# Shaping a nanobody against a Bacillales nucleotidyltransferase domain

The surface this nanobody covers consists of one face of a helix, a neighbouring strand and the loop beyond it, with hydrophobic side chains set among charged ones. It belongs to a polymerase beta nucleotidyltransferase domain-containing protein from Bacillales. Every structure and binding outcome here is computed, and none is measured.

Target sequence: MKDERREQLLKQLRGIVTDVLDSENVQVYLFGSWARKEEKGSSDIDIAINPGDGEISPKKWLELLEKVEESTIPYNADIVDMKKVNVKLGESIKREGILWKDFKNE

Starting nanobody: EVQLVESGGGLVQPGGSLRLSCAASDYTFDDYIFGWYRQAPGKGREFVAAILSVDNIDYADSVKGRFTISRDNSKNTVYLQMNSLRAEDTAVYYCAAWPSYRHSRLYWGQGTQVTVSS

Backbone model:
């Protein structure tokens, strides 16, 4: 029951984020307590976006934030740009995070 | 918490110009992504323009070529220069900001009215 609700919430959030970023050549990670299955009742859901050597347009960033805020998900979702995180956090996300979307192949 | 204050709205004739300003209260201004949105009566809020840097700017198709977004980090201010204004540009214009390095949601200003009318 609790695990089913958790998976439904994460599936919904993953769907929103990856739909907005569908055309972008980026990685998307779930990280933090939700990725480790250690979340508390007030834990934010941490999402990291890795544009790699590319970049995401400012319109796309704002669209992502709007779509997540408009969702019915009863938790705050923190979106972070991996270009802006320190090296240790970036390495931790890649090591411990759950990959939701990967770079496109060419 | 950042506070955003828009100004520069007003009444203008078709074909005229206005310059909107959005002043931000946060000293880490350089890391923010800014946008302008607008909402006409009875309609949803729509995207107008967004800026990360001088080389990373987006415009809605309806305003491209007429509107210019810019930022002055020394004054913690974002601008929207609106030229060749049309009646359909009539709306409340909102500034929005996201500090991509922090745990936060979009911050919104209170809005400034732009009315394009003969």
């Amino acid at each position: 029951m609790k695990d089913e609700r958790r998976e439904q919430l994460l599936k919904q959030l993953r769907g929103i984020v990856t739909d907005v970023l569908d055309s972008e050549n980026v990685q998307v990670y779930l990280f933090g307590s939700w990725a480790r299955k250690e979340e508390k009742g007030s834990s934010d859901i941490d999402i990291a976006i890795n544009p790699g050597d590319g970049e995401i347009s400012p319109k796309k960033w704002l669209e992502l934030l709007e779509k997540v805020e408009e969702s019915t998900i009863p938790y705050n979702a923190d979106i972070v740009d991996m270009k802006k995180v320190n090296v240790k956090l970036g390495e931790s996300i890649k090591r411990e995070g759950i990959l939701w979307k990967d770079f496109k192949n060419e | 918490e950042v506070q955003l204050v828009e100004s520069g709205g007003g009444l203008v004739q078709p074909g005229g110009s206005l310059r909107l300003s959005c002043a931000a209260s946060d000293y880490t201004f350089d890391d923010y992504i800014f946008g302008w949105y607008r909402q006409a009566p009875g309609k949803g809020r729509e995207f107008v323009a967004a800026i990360l840097s001088v080389d990373n700017i987006d415009y809605a198709d309806s305003v491209k070529g007429r509107f210019t977004i810019s930022r002055d980090n020394s004054k913690n201010t974002v601008y929207l220069q609106m030229n060749s204004l049309r009646a359909e540009d009539t709306a409340v214009y909102y500034c929005a900001a996201w500090p991509s390095y922090r745990h936060s949601r979009l911050y919104w200003g209170q809005g400034t009215q732009v009315t394009v009318s003969s």

Numbering is sequential along each chain and follows no antibody scheme. Initially, binder I33 rests against target P58, W61 and L62, while binder W98 lies against target W61, L65 and I79. Each step makes substitutions in the best design so far, called the incumbent, and is compared with it.

## Step 1: P99N and S100P

For P99N with S100P, predicted binding to the target is higher. In the binder's CDR3, position 99 has no stable contact before or after, and position 100 still only grazes target D81 and K84. Elsewhere, binder Y37 gains target L62 and binder W108 hydrogen-bonds to target E69, although hydrogen bonds to target S57 and from binder L106 to E69 disappear. Moving the proline may reshape the loop. This variant becomes the incumbent.

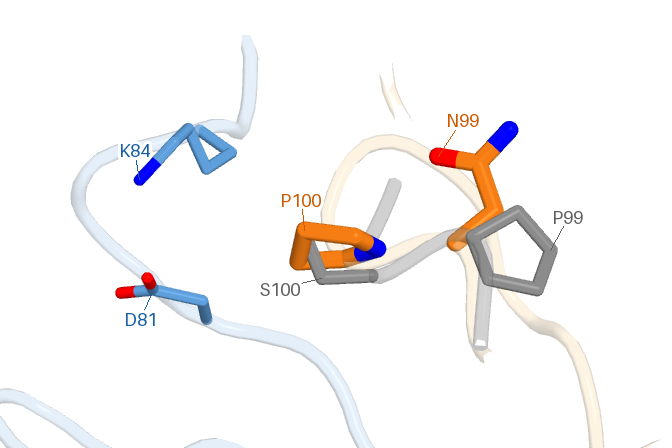
S100P and P99N near target D81 and K84, with old side chains gray, new ones orange and target residues blue. Dashes in these pictures mark polar contacts in a single prediction; some don't hold up in repeat predictions, and the text doesn't count them.

## Step 2: G35L, N56S, I57F and R102K

For the G35L, N56S, I57F and R102K variant, the modelled interface binds far worse. No reliable pose emerges, so the new contacts are unknown. In the incumbent, binder G35 in CDR1 skims target L62, N56 and I57 in CDR2 border target P58, and R102 has no lasting contact. Leucine may overfill the space beside L62, but four simultaneous changes leave the cause open.

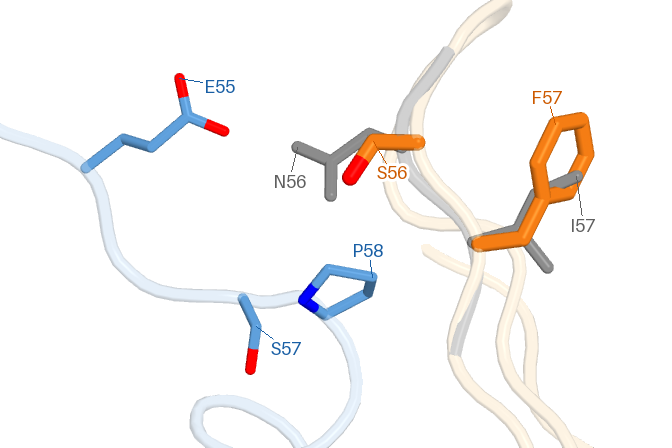
N56S and I57F, laid onto the incumbent's pose, near target E55, S57 and P58.

## Step 3: I33F, F34V, L52M and W98V

The model estimates that I33F, F34V, L52M and W98V greatly diminish binding. Binder F33 keeps target P58 and W61 but trades L62 for S57. Binder V98 gains target L62, yet no longer reaches the strand at I79 as tryptophan did. Positions 34 and 52 remain marginal contacts. A short valine probably cannot span helix and strand, though the changed fit at 33 may also contribute.

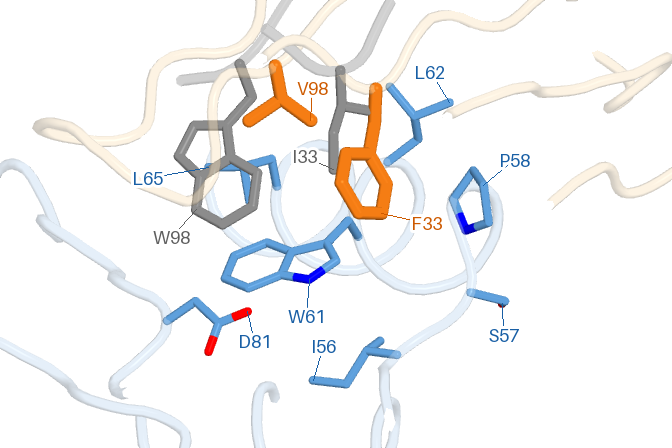
I33F and W98V among target residues including P58, W61, L62 and L65.

## Step 4: G35R and I57L

Introduced together, G35R and I57L are predicted to impair binding severely. Both original binder residues make only glancing contacts, G35 with target L62 and I57 with target P58, and the variant cannot be placed with confidence. Isoleucine to leucine is conservative, so the likelier culprit is a long, charged arginine beside a hydrophobic leucine.

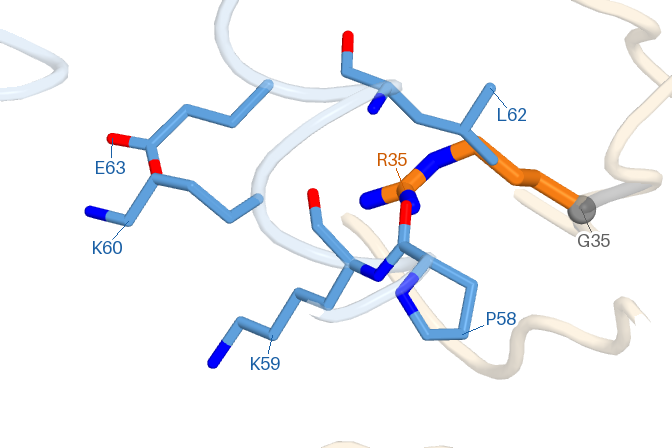
G35R, laid onto the incumbent's pose, near target P58, K59, L62 and E63.

## Step 5: F34M, D58T, Y101T and L106K

In the F34M, D58T, Y101T and L106K variant, the computed association is much weaker than in the incumbent, with no dependable pose. Binder F34 is peripheral, but the other original residues all engage the target: D58 hydrogen-bonds to the K59 backbone, Y101 leans on K84, and L106 covers L65 and E66. Lysine might seem suited to the glutamate, but it plausibly makes a poor cover for L65.

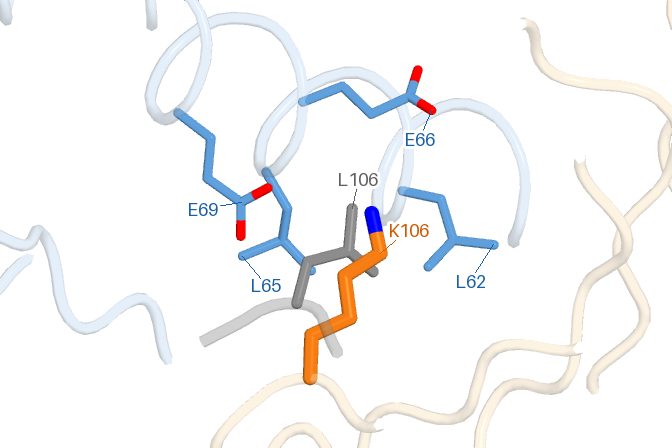
L106K beside target L62, L65, E66 and E69.

## Step 6: H103G and R105G

With H103G and R105G, the prediction improves on the incumbent. Binder H103 lay against target D78 and V80, whereas glycine merely brushes that strand. Binder R105 had no persistent contact, and its replacement just reaches target L65. Meanwhile, binder P100 gains a backbone-to-backbone hydrogen bond with target D81. Smaller, more flexible residues may let CDR3 settle against the strand. Both glycines are carried forward.

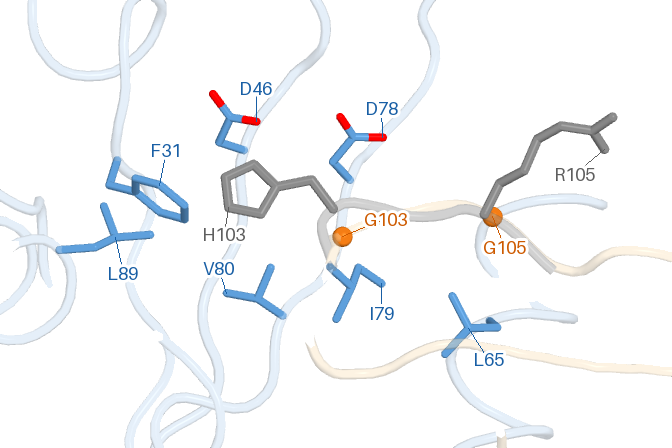
H103G and R105G near target L65, D78, I79 and V80.

## Step 7: G35M, L52M, I57F and W98Y

For G35M, L52M, I57F and W98Y, expected binding is far lower. Binder M35 presses against target L62, while binder I33 loses that contact and binder Y37 loses target E66. Binder Y98 retains target W61 and L65 and hydrogen-bonds to the I79 backbone, and positions 52 and 57 stay peripheral. Methionine at 35 may be displacing its neighbours from the helix.

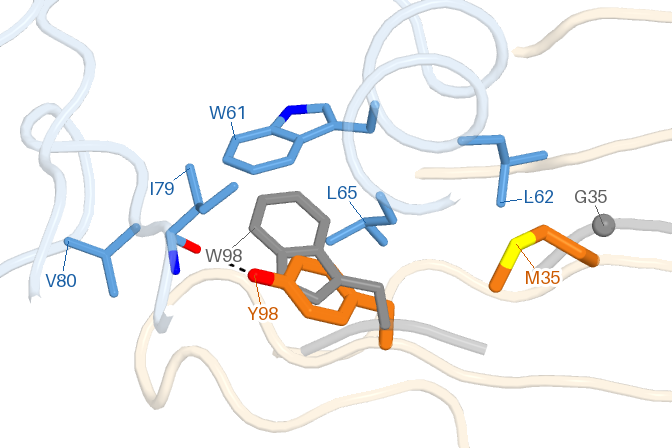
W98Y and G35M against target W61, L62, L65, I79 and V80.

## Step 8: I33K, L52T, G105N and L106F

For the I33K, L52T, G105N and L106F variant, the predicted interface binds much more poorly, and its placement is uncertain. Binder L52 and G105 make only light contacts, but I33 and L106 both sit firmly on the target helix. Putting lysine against hydrophobic target P58, W61 and L62 is probably costly, and phenylalanine may fit badly over target L65. Neither effect is isolated.

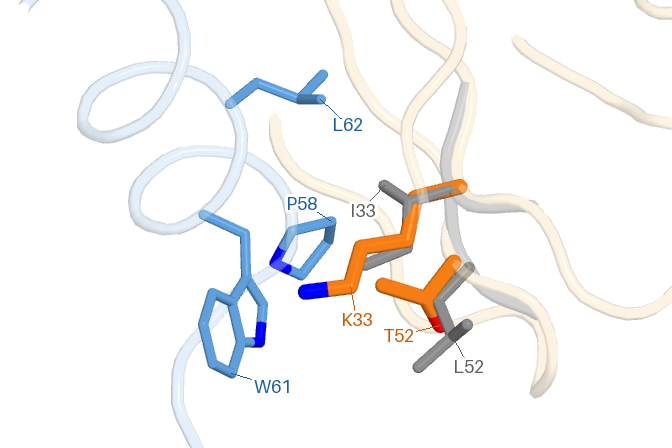
I33K and L52T, laid onto the incumbent's pose, near target P58, W61 and L62.

## Step 9: L52N, N56D, Y101I and S104N

The model estimates that L52N, N56D, Y101I and S104N boost binding. Binder N52 meets target P58 more fully than leucine did, and I101 preserves the contact with target K84. Binder position 104 goes from skimming the strand to a backbone hydrogen bond with target D78, and binder S53 gains a hydrogen bond to target K84. These gains apparently outweigh any repulsion between binder D56 and target E55. All four substitutions enter the incumbent, with credit unassigned.

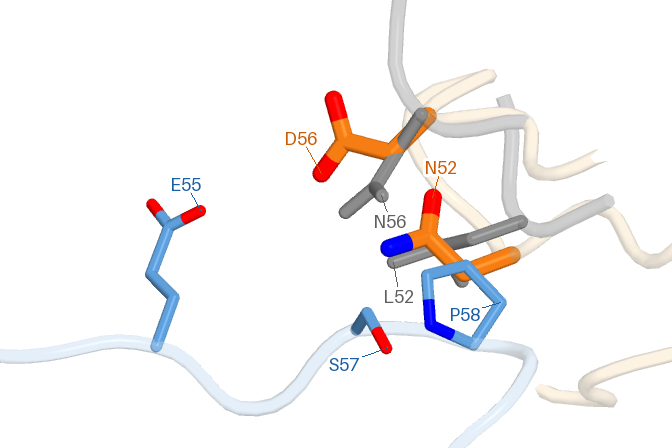
N56D and L52N beside target E55, S57 and P58.

## Step 10: P100R and L106V

When introduced into this binder, P100R and L106V sharply impair predicted binding. Binder R100 forms a salt bridge with target D81, but approaches the like-charged target K84 and lacks proline's backbone bond to D81. Binder V106 keeps target L65 and loses E66. Hydrogen bonds from binder S53 to target K84 and binder W98 to the target I79 backbone also vanish. New charge pairs seem unable to compensate for the disturbed fit.

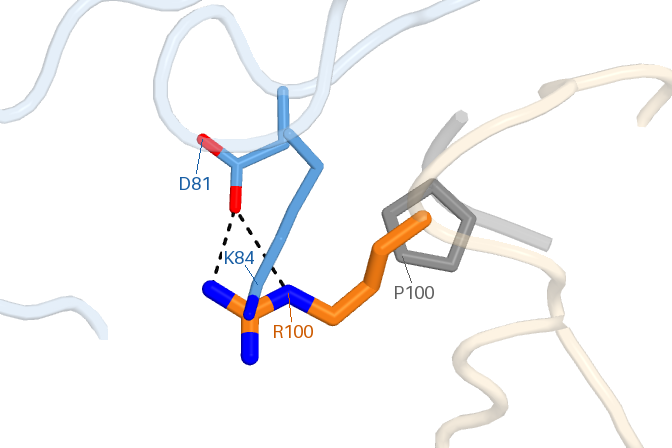
P100R beside target D81 and K84.

## Step 11: G35Y and R102Q

In the G35Y and R102Q variant, the modelled association is far weaker than in the incumbent. Binder position 102 stays at the fringe, near target V80. Binder Y35 contacts target P58 and L62 and hydrogen-bonds to the P58 backbone. However, binder I33 again loses L62, and binder W98 and N104 lose their hydrogen bonds to the strand. Bulk at 35 appears to make contacts at the expense of existing ones.

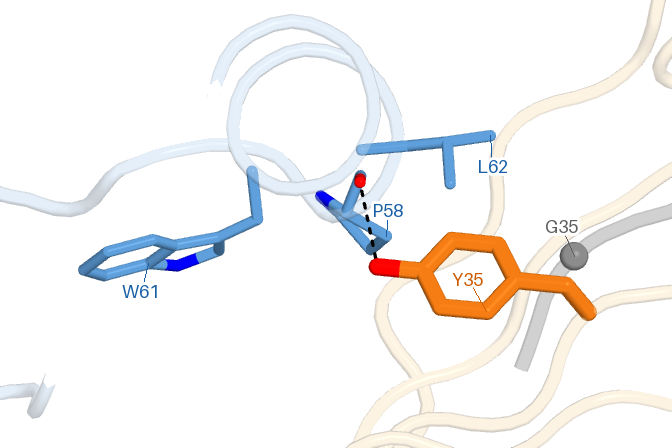
G35Y against target P58, W61 and L62.

## Step 12: G105A and L106Y

With G105A and L106Y, the prediction falls far below the incumbent. Binder A105 still grazes target L65, but Y106 has no consistent contact where leucine covered target L65 and E66. Binder Y37 also loses target L62, and binder S53 and N104 lose their hydrogen bonds. Leaving the helix uncovered is a likely cost, though alanine may also restrict the loop.

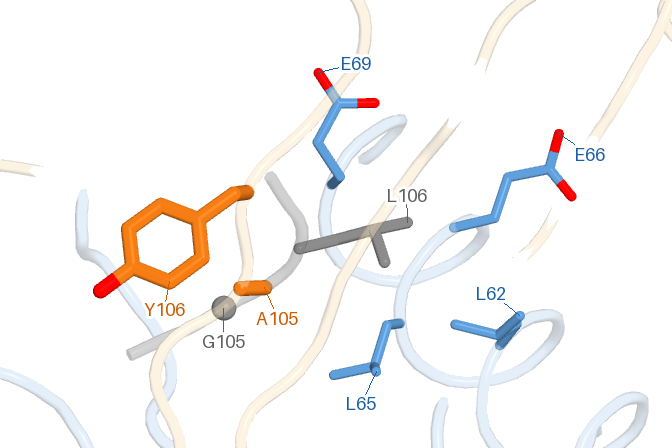
L106Y and G105A near target L62, L65, E66 and E69.

## Step 13: F34L, I101G, N104D and L106W

For F34L, I101G, N104D and L106W, computed binding is lower. Binder W106 keeps leucine's partners, adds target L62 and hydrogen-bonds to the target L65 backbone. However, binder G101 gives up firm contact with target K84, and D104 loses the backbone bond to target D78 while adding a negative charge nearby. Position 34 remains marginal. The losses could mask a tolerable tryptophan.

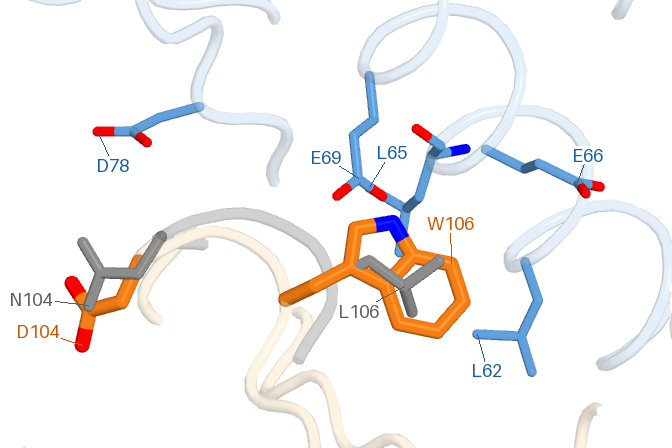
L106W and N104D near target L62, L65, E66, E69 and D78.

## Step 14: F34V and P100H

For the F34V and P100H variant, the interface is expected to bind worse. Binder position 34 still only grazes target L62. Binder H100 touches target W61, D81 and K84 and hydrogen-bonds to D81, but the backbone pairing goes. As with arginine at 100, binder S53 loses target K84 and binder W98 loses its bond to target I79. Proline may hold the loop in a shape that supports both.

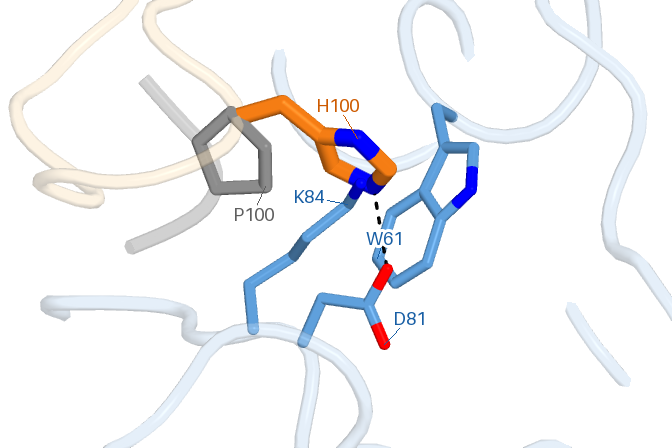
P100H beside target W61, D81 and K84.

## Step 15: D30G and W98H

The model estimates that D30G and W98H leave binding about the same. Binder position 30 has no regular contact in either form. Binder H98 retains target W61, L65 and the I79 backbone bond, and adds a hydrogen bond to W61 while giving up packing against I79 and V80. A smaller ring with a hydrogen-bond donor seems sufficient. The incumbent stays.

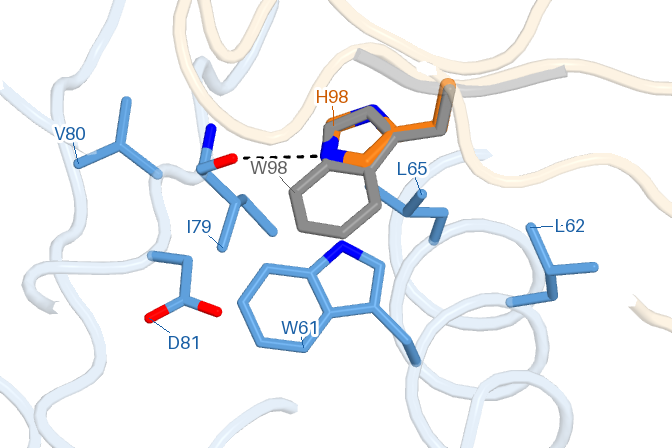
W98H among target W61, L62, L65, I79, V80 and D81.

## Step 16: I33F and F34Y

Introduced together, I33F and F34Y impair predicted binding. Binder F33 keeps target W61 and reaches K84, but abandons P58 and L62, while position 34 stays peripheral. Binder N104 also loses its bond to target D78. Both variants carrying F33 lose its contact with L62, suggesting that branched isoleucine fits this patch better, although both also alter position 34.

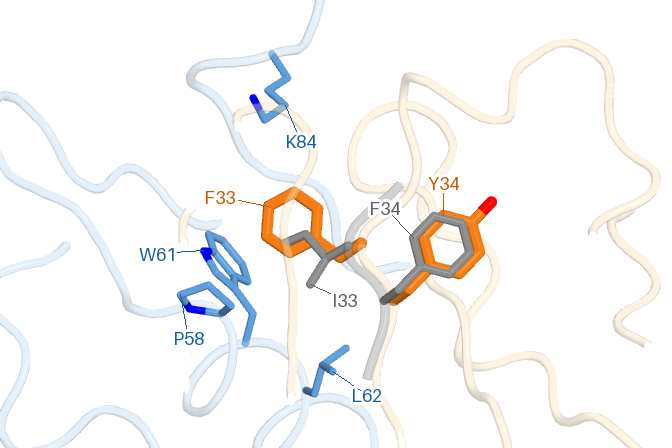
I33F and F34Y near target P58, W61, L62 and K84.

## Step 17: D58N and W98Y

In the D58N and W98Y variant, the modelled association is about as strong as in the incumbent. Binder N58 preserves the hydrogen bond to the target K59 backbone and adds contact with P58, so a negative charge seems unnecessary. Binder Y98 keeps target W61, L65 and the I79 backbone bond, suggesting that the large loss in step 7 came mainly from its companion substitutions. The incumbent is retained.

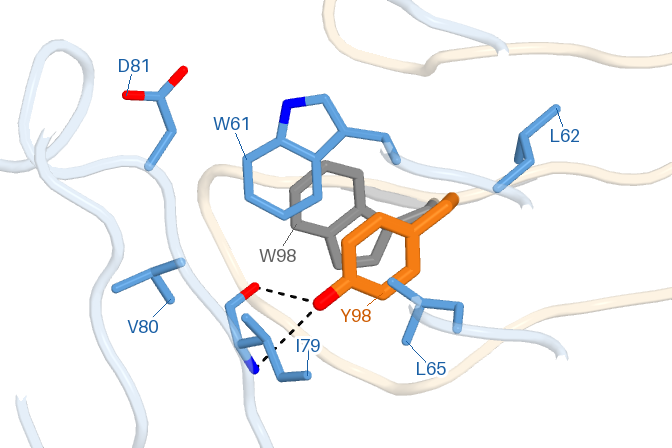
W98Y among target W61, L62, L65, I79, V80 and D81.

## What the target asks of a binder

The best design comes from step 9 and carries L52N, N56D, P99N, S100P, Y101I, H103G, S104N and R105G. It is predicted to bind far better than the starting nanobody, with a confidently modelled interface.

Final nanobody: EVQLVESGGGLVQPGGSLRLSCAASDYTFDDYIFGWYRQAPGKGREFVAAINSVDDIDYADSVKGRFTISRDNSKNTVYLQMNSLRAEDTAVYYCAAWNPIRGNGLYWGQGTQVTVSS

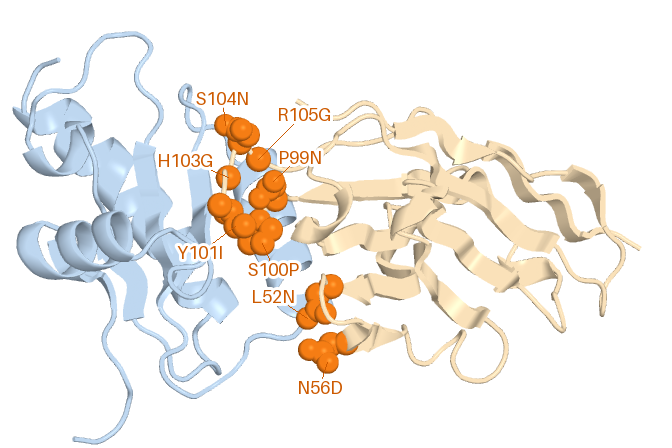
The final complex, with the target pale blue, the binder pale orange and side chains that differ from the start as orange spheres.

On the target helix, the predictions favor aliphatic side chains: binder I33 against P58, W61 and L62, and binder L106 against L65 and E66. Between helix and strand, binder position 98 suits an aromatic ring that can hydrogen-bond to the target I79 backbone, whether tryptophan, histidine or tyrosine. At binder 58, aspartate or asparagine can engage the target K59 backbone. The framework contributes too, with binder Y37 on target L62, R45 forming a salt bridge with target E66, and W108 hydrogen-bonding to target E69.

Along the strand and the following loop, the predictions favor binder proline at 100 for backbone pairing with target D81, glycines at 103 and 105, and I101 and S53 engaging target K84.

They disfavor larger residues at binder 35, lysine or phenylalanine at 33, valine at 98, and the replacements tried at 100 and 106. Variants altering binder 34 or 57 also all lose predicted binding, for reasons their faint contacts do not explain. Because every substitution comes with others, these preferences remain inferences. The recurring pattern to avoid is a new contact that comes at the cost of the existing fit along the helix and strand.